Interviewer: The target is the transcriptional regulator MraZ from Litoribacter, possibly a single domain of it: MANFLSTFECKLDAKGRLVLPAKFKAALPEVQGGELILNLDKSGCVEIHVANDYQRRIGAKISNLDEFDPKAKALRRVLMARVSEVELDSAGRMLVPKNVLVHAGIDREAVLVGVGRYIEMWSPERFKESQNSLSEEEEAELIAKYLSQ

The starting binder is an antibody Fv: VH: DVQLQESGPSLVKPSQTLSLTCSVTGDSVASGRWSWIRKFPGNRLEYMGYVFGEELTIYNPSLKSRISITRDTSKNQYYLDLNSVTTEDTATYYCANLFRFYWGQGTLVTVSA VL: DIVLTQSPATLSVTPGNSVSLSCRASQSVRSFLHWYQQKSHESPRLLIKAASTRASGIPSRFSGSGSGTDFTLSINSVETEDFGMYFCQQHGSVPYTFGGGTKLEIK

A model of the two together, with the target as the first chain:
Amino acid sequence: MANFLSTFECKLDAKGRLVLPAKFKAALPEVQGGELILNLDKSGCVEIHVANDYQRRIGAKISNLDEFDPKAKALRRVLMARVSEVELDSAGRMLVPKNVLVHAGIDREAVLVGVGRYIEMWSPERFKESQNSLSEEEEAELIAKYLSQ
Amino acid sequence: DVQLQESGPSLVKPSQTLSLTCSVTGDSVASGRWSWIRKFPGNRLEYMGYVFGEELTIYNPSLKSRISITRDTSKNQYYLDLNSVTTEDTATYYCANLFRFYWGQGTLVTVSA
Amino acid sequence: DIVLTQSPATLSVTPGNSVSLSCRASQSVRSFLHWYQQKSHESPRLLIKAASTRASGIPSRFSGSGSGTDFTLSINSVETEDFGMYFCQQHGSVPYTFGGGTKLEIK
Repeated sequence: MANFLSTFECKLDAKGRLVLPAKFKAALPEVQGGELILNLDKSGCVEIHVANDYQRRIGAKISNLDEFDPKAKALRRVLMARVSEVELDSAGRMLVPKNVLVHAGIDREAVLVGVGRYIEMWSPERFKESQNSLSEEEEAELIAKYLSQ
Repeated sequence: DVQLQESGPSLVKPSQTLSLTCSVTGDSVASGRWSWIRKFPGNRLEYMGYVFGEELTIYNPSLKSRISITRDTSKNQYYLDLNSVTTEDTATYYCANLFRFYWGQGTLVTVSA
Repeated sequence: DIVLTQSPATLSVTPGNSVSLSCRASQSVRSFLHWYQQKSHESPRLLIKAASTRASGIPSRFSGSGSGTDFTLSINSVETEDFGMYFCQQHGSVPYTFGGGTKLEIK
């Protein structure tokens, strides 16, 4: 199971390709580590998942939504429209689809953050804002609530 | 240094198509989002839209289907076409990249009979 | 569309005094608001990006603050070269929108 840690500043080339940082590439599963899922998060970042891990944890739940319930169908469509498949090339690059770059507000610079099971990809501006989303008091409260001991 | 320079007619008759060119030096139109913005008499600015690569455009809904923004990477230029203009389209037109903060000098286009 | 309302429309100031310019958004743009200066017959010049980050080469007398819907551009000790138009621009949501501007003029 992959464990992504550390934060990296990355640049996209003119074609929209991004070199996955070496520490993240080394954390990929050996056999199927080149197939990735991009999920458009409502916060304005992009989640980068190992494809098999995403399918096992999240994809199965989406597949089990009731096909005959109009609201469940709408939810499935909304969630699946946020998902893209990408593959790393031999140089460890992935082509980021333009709709993904538009969603994230990314031009030619991105911040990649390992958050354990997946990677978050942010525009630098949105990443800076996300670091200010909790006040010091809120952070302390949440640490006490979730991480005491 | 990056420079953006607008060019095109300064006078256009109602019902015609307004066509402008932005020439870019110091950066490539092949990547990034390249925009058109206009400033009406009275200092109101309106974002018109951008082109991003070969296939993606975003247009202000207020311009409906009158607007087209295209690029030519071999000339390192991008273009505005605004169809069926009226006197209300009289404005100073800017090419810009709002993610890299580039602006052209602007060109005044007057629409009159 | 997100409407940006700038106030005042005109601000007369004696050089050396300090001023604040207001920009209010009709709905939250979080921190995604830029401030520009535009002098007659010139292209806009970026002053502040993302509400509070001074652009390269901008004097420290310029500062920005705010988030959400209320934003302020402050100019400490106004100099004669500071007179001109100031406008805010949001890029949190398409279509991107601009404020109506504040004219800073000599008193």

Where do they meet?

Designer: Structures and outcomes here are all predicted, with no binding measurements behind them. Numbering is sequential along each chain. The target offers a helix carrying K98, L101 and V102, loops at L12 to G16 and G105 to R108, and a helical stretch with E125, R126 and E129. The heavy chain covers the first helix and the loops, and the light chain meets the other stretch. Each candidate is compared with the template, the best design so far.

Interviewer: What about heavy-chain F52V with R100N? F52, in CDR-H2, rests against target K98, L101 and V102. R100, in CDR-H3, forms a salt bridge with target D107 and lies against R108.

Designer: The candidate ranks far lower, and the model cannot place it reliably. Losing an aromatic ring or a salt bridge could each be costly, but the two effects cannot be separated.

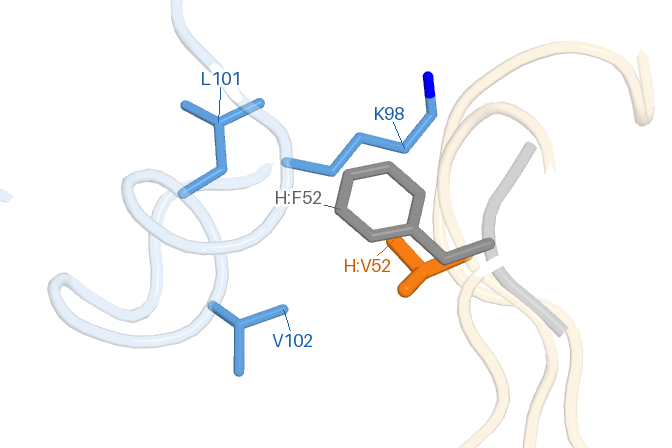
Heavy-chain F52V, laid onto the earlier pose, with the old side chain in gray, the new in orange and target K98, L101 and V102 in blue. Each close-up shows one of several predicted models, with close polar atoms joined by dashes; some don't hold up in repeat predictions, and the text doesn't count them.

Interviewer: And heavy-chain E55D, in CDR-H2, where the glutamate has no lasting target contact?

Designer: Predicted binding is greatly reduced, again without a dependable pose. The charge is kept and the side chain is just one carbon shorter, so the contacts offer no explanation.

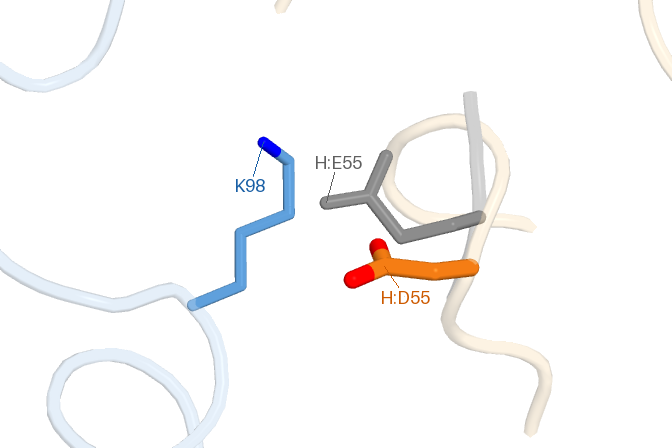
Heavy-chain E55D with target K98.

Interviewer: Light-chain G92, in CDR-L3, makes no consistent contact either. What does G92W do?

Designer: It ranks higher and becomes the template. The tryptophan lies against target R126, and a broad aromatic ring plausibly suits arginine's flat, charged end. Light-chain R30 and S31 gain hydrogen bonds to the target's S43 backbone and E129, while CDR-L2 loses contacts with E125 and K128.

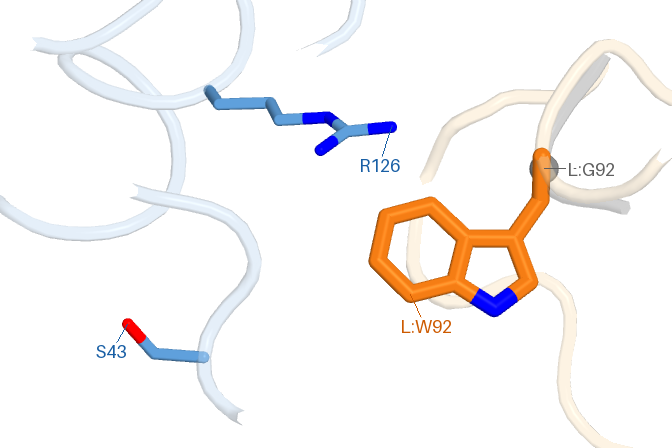
Light-chain G92W with target S43 and R126.

Interviewer: How about heavy-chain Y50D? That CDR-H2 tyrosine only grazes target V102.

Designer: Predicted affinity increases, so D50 is carried forward. It has no stable target contact itself, but the pose shifts. Heavy-chain R33 gains contacts with target D107 as R100 loses some, and F52 leaves K98 and V102 for L12. The benefit may come from this repositioning.

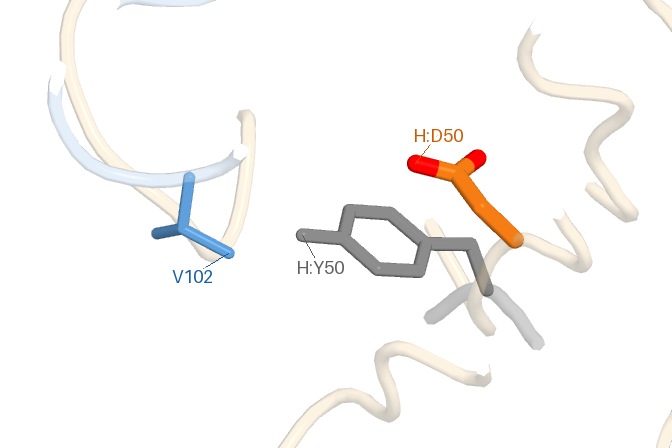
Heavy-chain Y50D with target V102.

Interviewer: Heavy-chain F52 now nestles against target L12, G16 and L101. What happens with F52I?

Designer: It underperforms in silico. Isoleucine keeps only L101, and heavy-chain R33 and L56 lose their contacts with the L101 backbone and K98, respectively. Hydrophobicity alone seems insufficient, since the ring probably supplies the reach to span helix and loop.

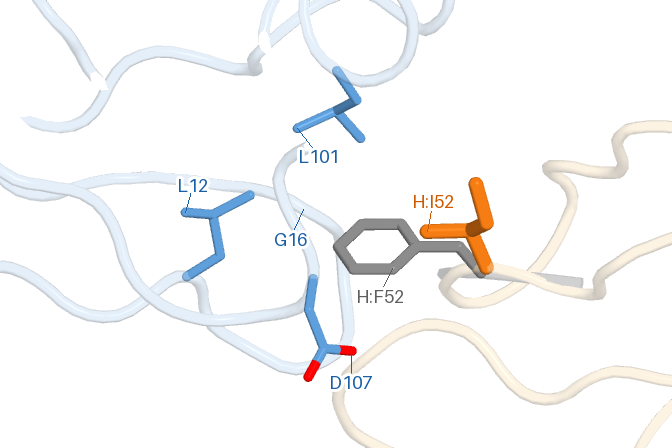
Heavy-chain F52I with target L12, G16, L101 and D107.

Interviewer: Heavy-chain F99, in CDR-H3, covers target G105, I106 and D107. How does F99N fare?

Designer: It is predicted to bind much more weakly. Asparagine retains only D107, heavy-chain R33 loses its hydrogen bonds to the target's L101 and I106 backbone, and F52 leaves L12. A flat ring against this loop likely steadies the neighboring contacts in a way a small amide cannot.

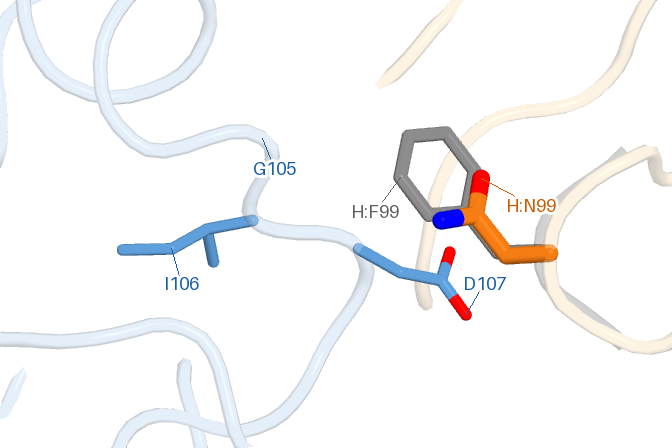
Heavy-chain F99N with target G105, I106 and D107.

Interviewer: And heavy-chain I58F, in CDR-H2, where isoleucine sits against target V102?

Designer: This one ranks lower. Although larger, phenylalanine hardly reaches V102. Heavy-chain R33 loses its bond to the L101 backbone, and light-chain R30 loses packing with target E129. A compact, branched side chain may fit this helix face better.

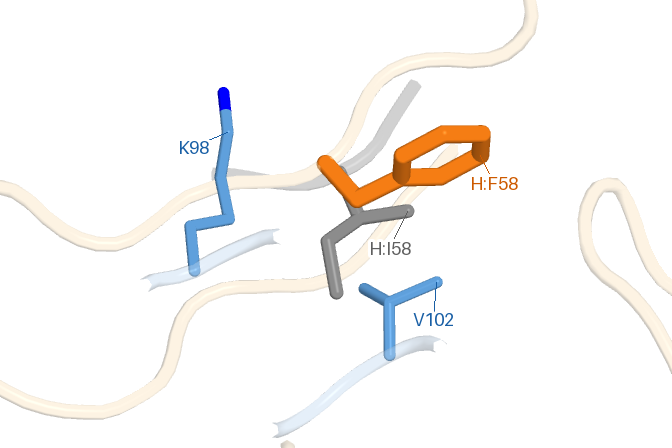
Heavy-chain I58F with target K98 and V102.

Interviewer: Take heavy-chain G53S with light-chain V94W. G53, in CDR-H2, skims target A14, and V94, in CDR-L3, leans on V102.

Designer: The pair outperforms the template in silico, and both replacements are kept. S53 still only skims A14, W94 remains against V102, and heavy-chain R33 loses packing with D107. Tryptophan may bury more of the hydrophobic valine, but neither replacement can be credited alone.

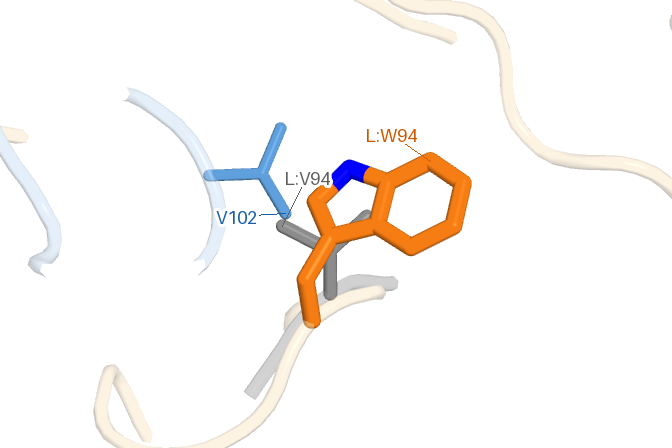
Light-chain V94W with target V102.

Interviewer: What of heavy-chain F52V with I58D? F52 contacts target L12, G16 and L101, and I58 now contacts both K98 and V102.

Designer: Predicted affinity decreases sharply. V52 merely brushes A14, and D58 scarcely meets K98 or V102. Heavy-chain R33 and L56 lose L101, though F99 gains I106. Together the replacements probably strip away too much hydrophobic surface, and aspartate finds no compensating salt bridge with K98.

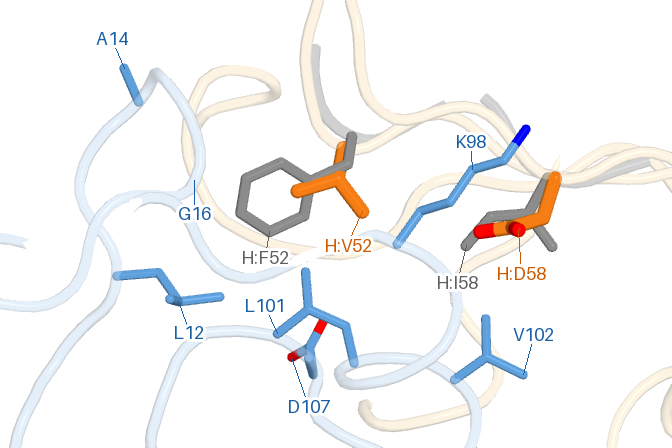
Heavy-chain F52V and I58D with target L12, A14, G16, K98, L101, V102 and D107.

Interviewer: In this template, heavy-chain F99 lies over target G105 and D107. What does F99Q give?

Designer: Predicted binding is reduced. Glutamine keeps D107 but not G105. Heavy-chain R33 regains packing with D107, while L56 loses L101. As with asparagine, an amide seems a poor substitute for a ring over the backbone that glycine leaves exposed.

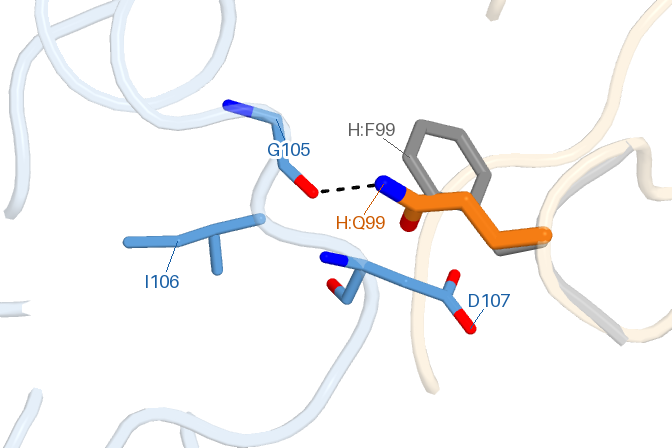
Heavy-chain F99Q with target G105, I106 and D107.

Interviewer: And heavy-chain I58R with F99Y, replacing the residues that meet target K98 and V102, and G105 and D107?

Designer: That candidate ranks far lower, with no trustworthy placement to inspect. Arginine might be repelled by K98, or tyrosine's hydroxyl might crowd the loop. The pair does not tell us whether tyrosine alone would be tolerated.

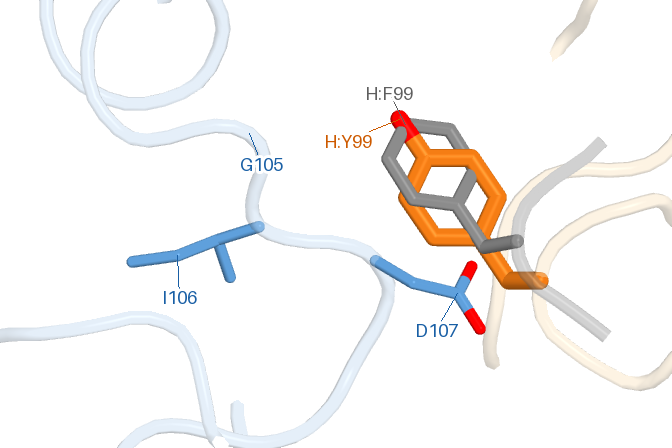
Heavy-chain F99Y with target G105, I106 and D107.

Interviewer: Suppose heavy-chain F99Q comes with light-chain W94A, changing the ring over target G105 and D107 and the one against V102.

Designer: It underperforms heavily in silico. Q99 touches D107 and hydrogen-bonds to the G105 backbone, but A94 has little contact with V102. Heavy-chain R33 and L56 lose L101, and I58 loses K98. The drop exceeds that of F99Q alone, suggesting that bulk at light-chain 94 matters, at least alongside Q99.

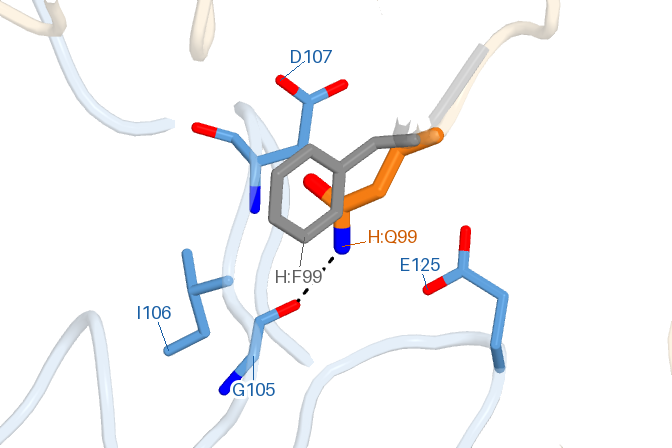
Heavy-chain F99Q with target G105, I106, D107 and E125.

Interviewer: In CDR-H1, heavy-chain S31 lightly touches target R108, and G32 lightly touches D107 and R108. What about S31K with G32L?

Designer: The pair is predicted to bind far more weakly. Both new side chains press against R108, with lysine bringing a like charge close. Heavy-chain F99 gains I106, but D27 loses its salt bridge to R108. Repulsion, crowding or the loss of glycine's flexibility could each contribute.

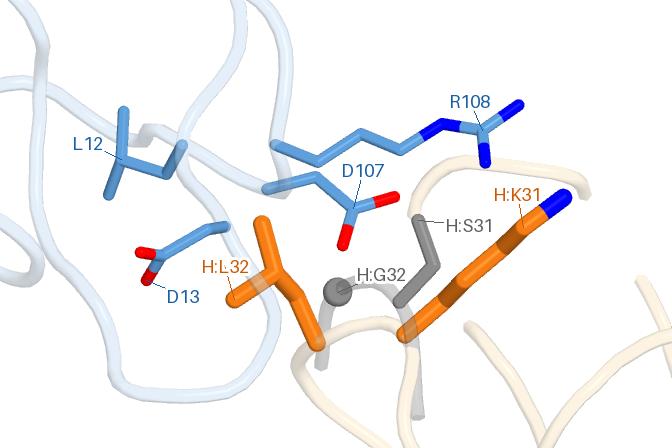
Heavy-chain G32L and S31K with target L12, D13, D107 and R108.

Interviewer: Light-chain S31, in CDR-L1, hydrogen-bonds to target E129 through both backbone and side chain. How does S31H compare?

Designer: Predicted binding is essentially unchanged, and the template keeps serine. Histidine preserves both bonds and adds packing against E129. Either polar side chain appears able to serve this glutamate.

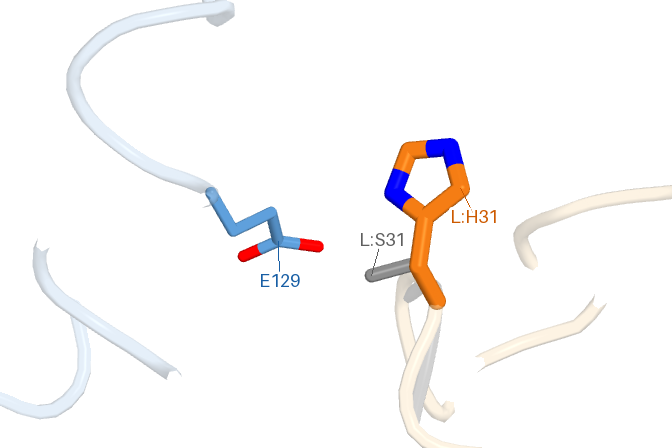
Light-chain S31H with target E129.

Interviewer: And heavy-chain A30I, in CDR-H1, where alanine just reaches target A14?

Designer: It ranks about level, so alanine stays. Isoleucine makes fuller contact with A14, and heavy-chain S31 settles against R108. The contacts do not explain why this brings no gain.

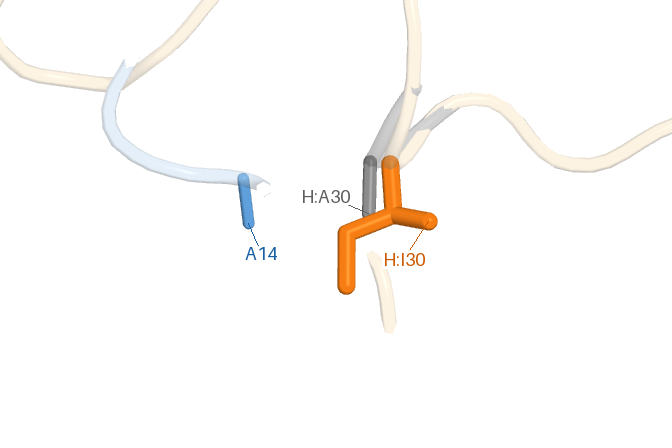
Heavy-chain A30I with target A14.

Interviewer: Which design is best overall?

Designer: The template carrying heavy-chain Y50D and G53S with light-chain G92W and V94W. It ranks far higher than the start, and its interface is predicted with confidence: VH: DVQLQESGPSLVKPSQTLSLTCSVTGDSVASGRWSWIRKFPGNRLEYMGDVFSEELTIYNPSLKSRISITRDTSKNQYYLDLNSVTTEDTATYYCANLFRFYWGQGTLVTVSA VL: DIVLTQSPATLSVTPGNSVSLSCRASQSVRSFLHWYQQKSHESPRLLIKAASTRASGIPSRFSGSGSGTDFTLSINSVETEDFGMYFCQQHWSWPYTFGGGTKLEIK

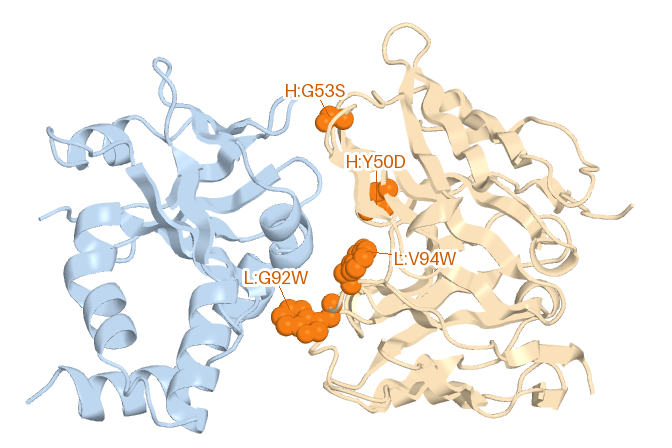
The whole final complex, with the target in pale blue, the binder in pale orange and side chains that differ from the start as orange spheres.

Interviewer: What does this target want from a binder?

Designer: The predictions favor well-fitted hydrophobic side chains surrounded by polar partners. In the heavy chain, that means phenylalanine at 52 spanning target L12, G16 and L101, phenylalanine at 99 over G105 and D107, and isoleucine at 58 against K98 and V102. In the light chain, they favor tryptophan at 92 against R126 and a bulky residue at 94 against V102.

Around these, the best model has heavy-chain R33 bonding to the target's L101 and I106 backbone, R100 pairing with D107, and D27 pairing with R108. Light-chain R30 and a hydrogen-bonding residue at 31 meet E129. Heavy-chain 50 does better as aspartate than tyrosine, and 55 as glutamate than aspartate, though neither holds the target directly.

The predictions argue against a smaller side chain at heavy-chain 52, an amide at 99 and phenylalanine at 58. More tentatively, since these come only in pairs, they disfavor charge at 58 and added bulk or positive charge beside target R108.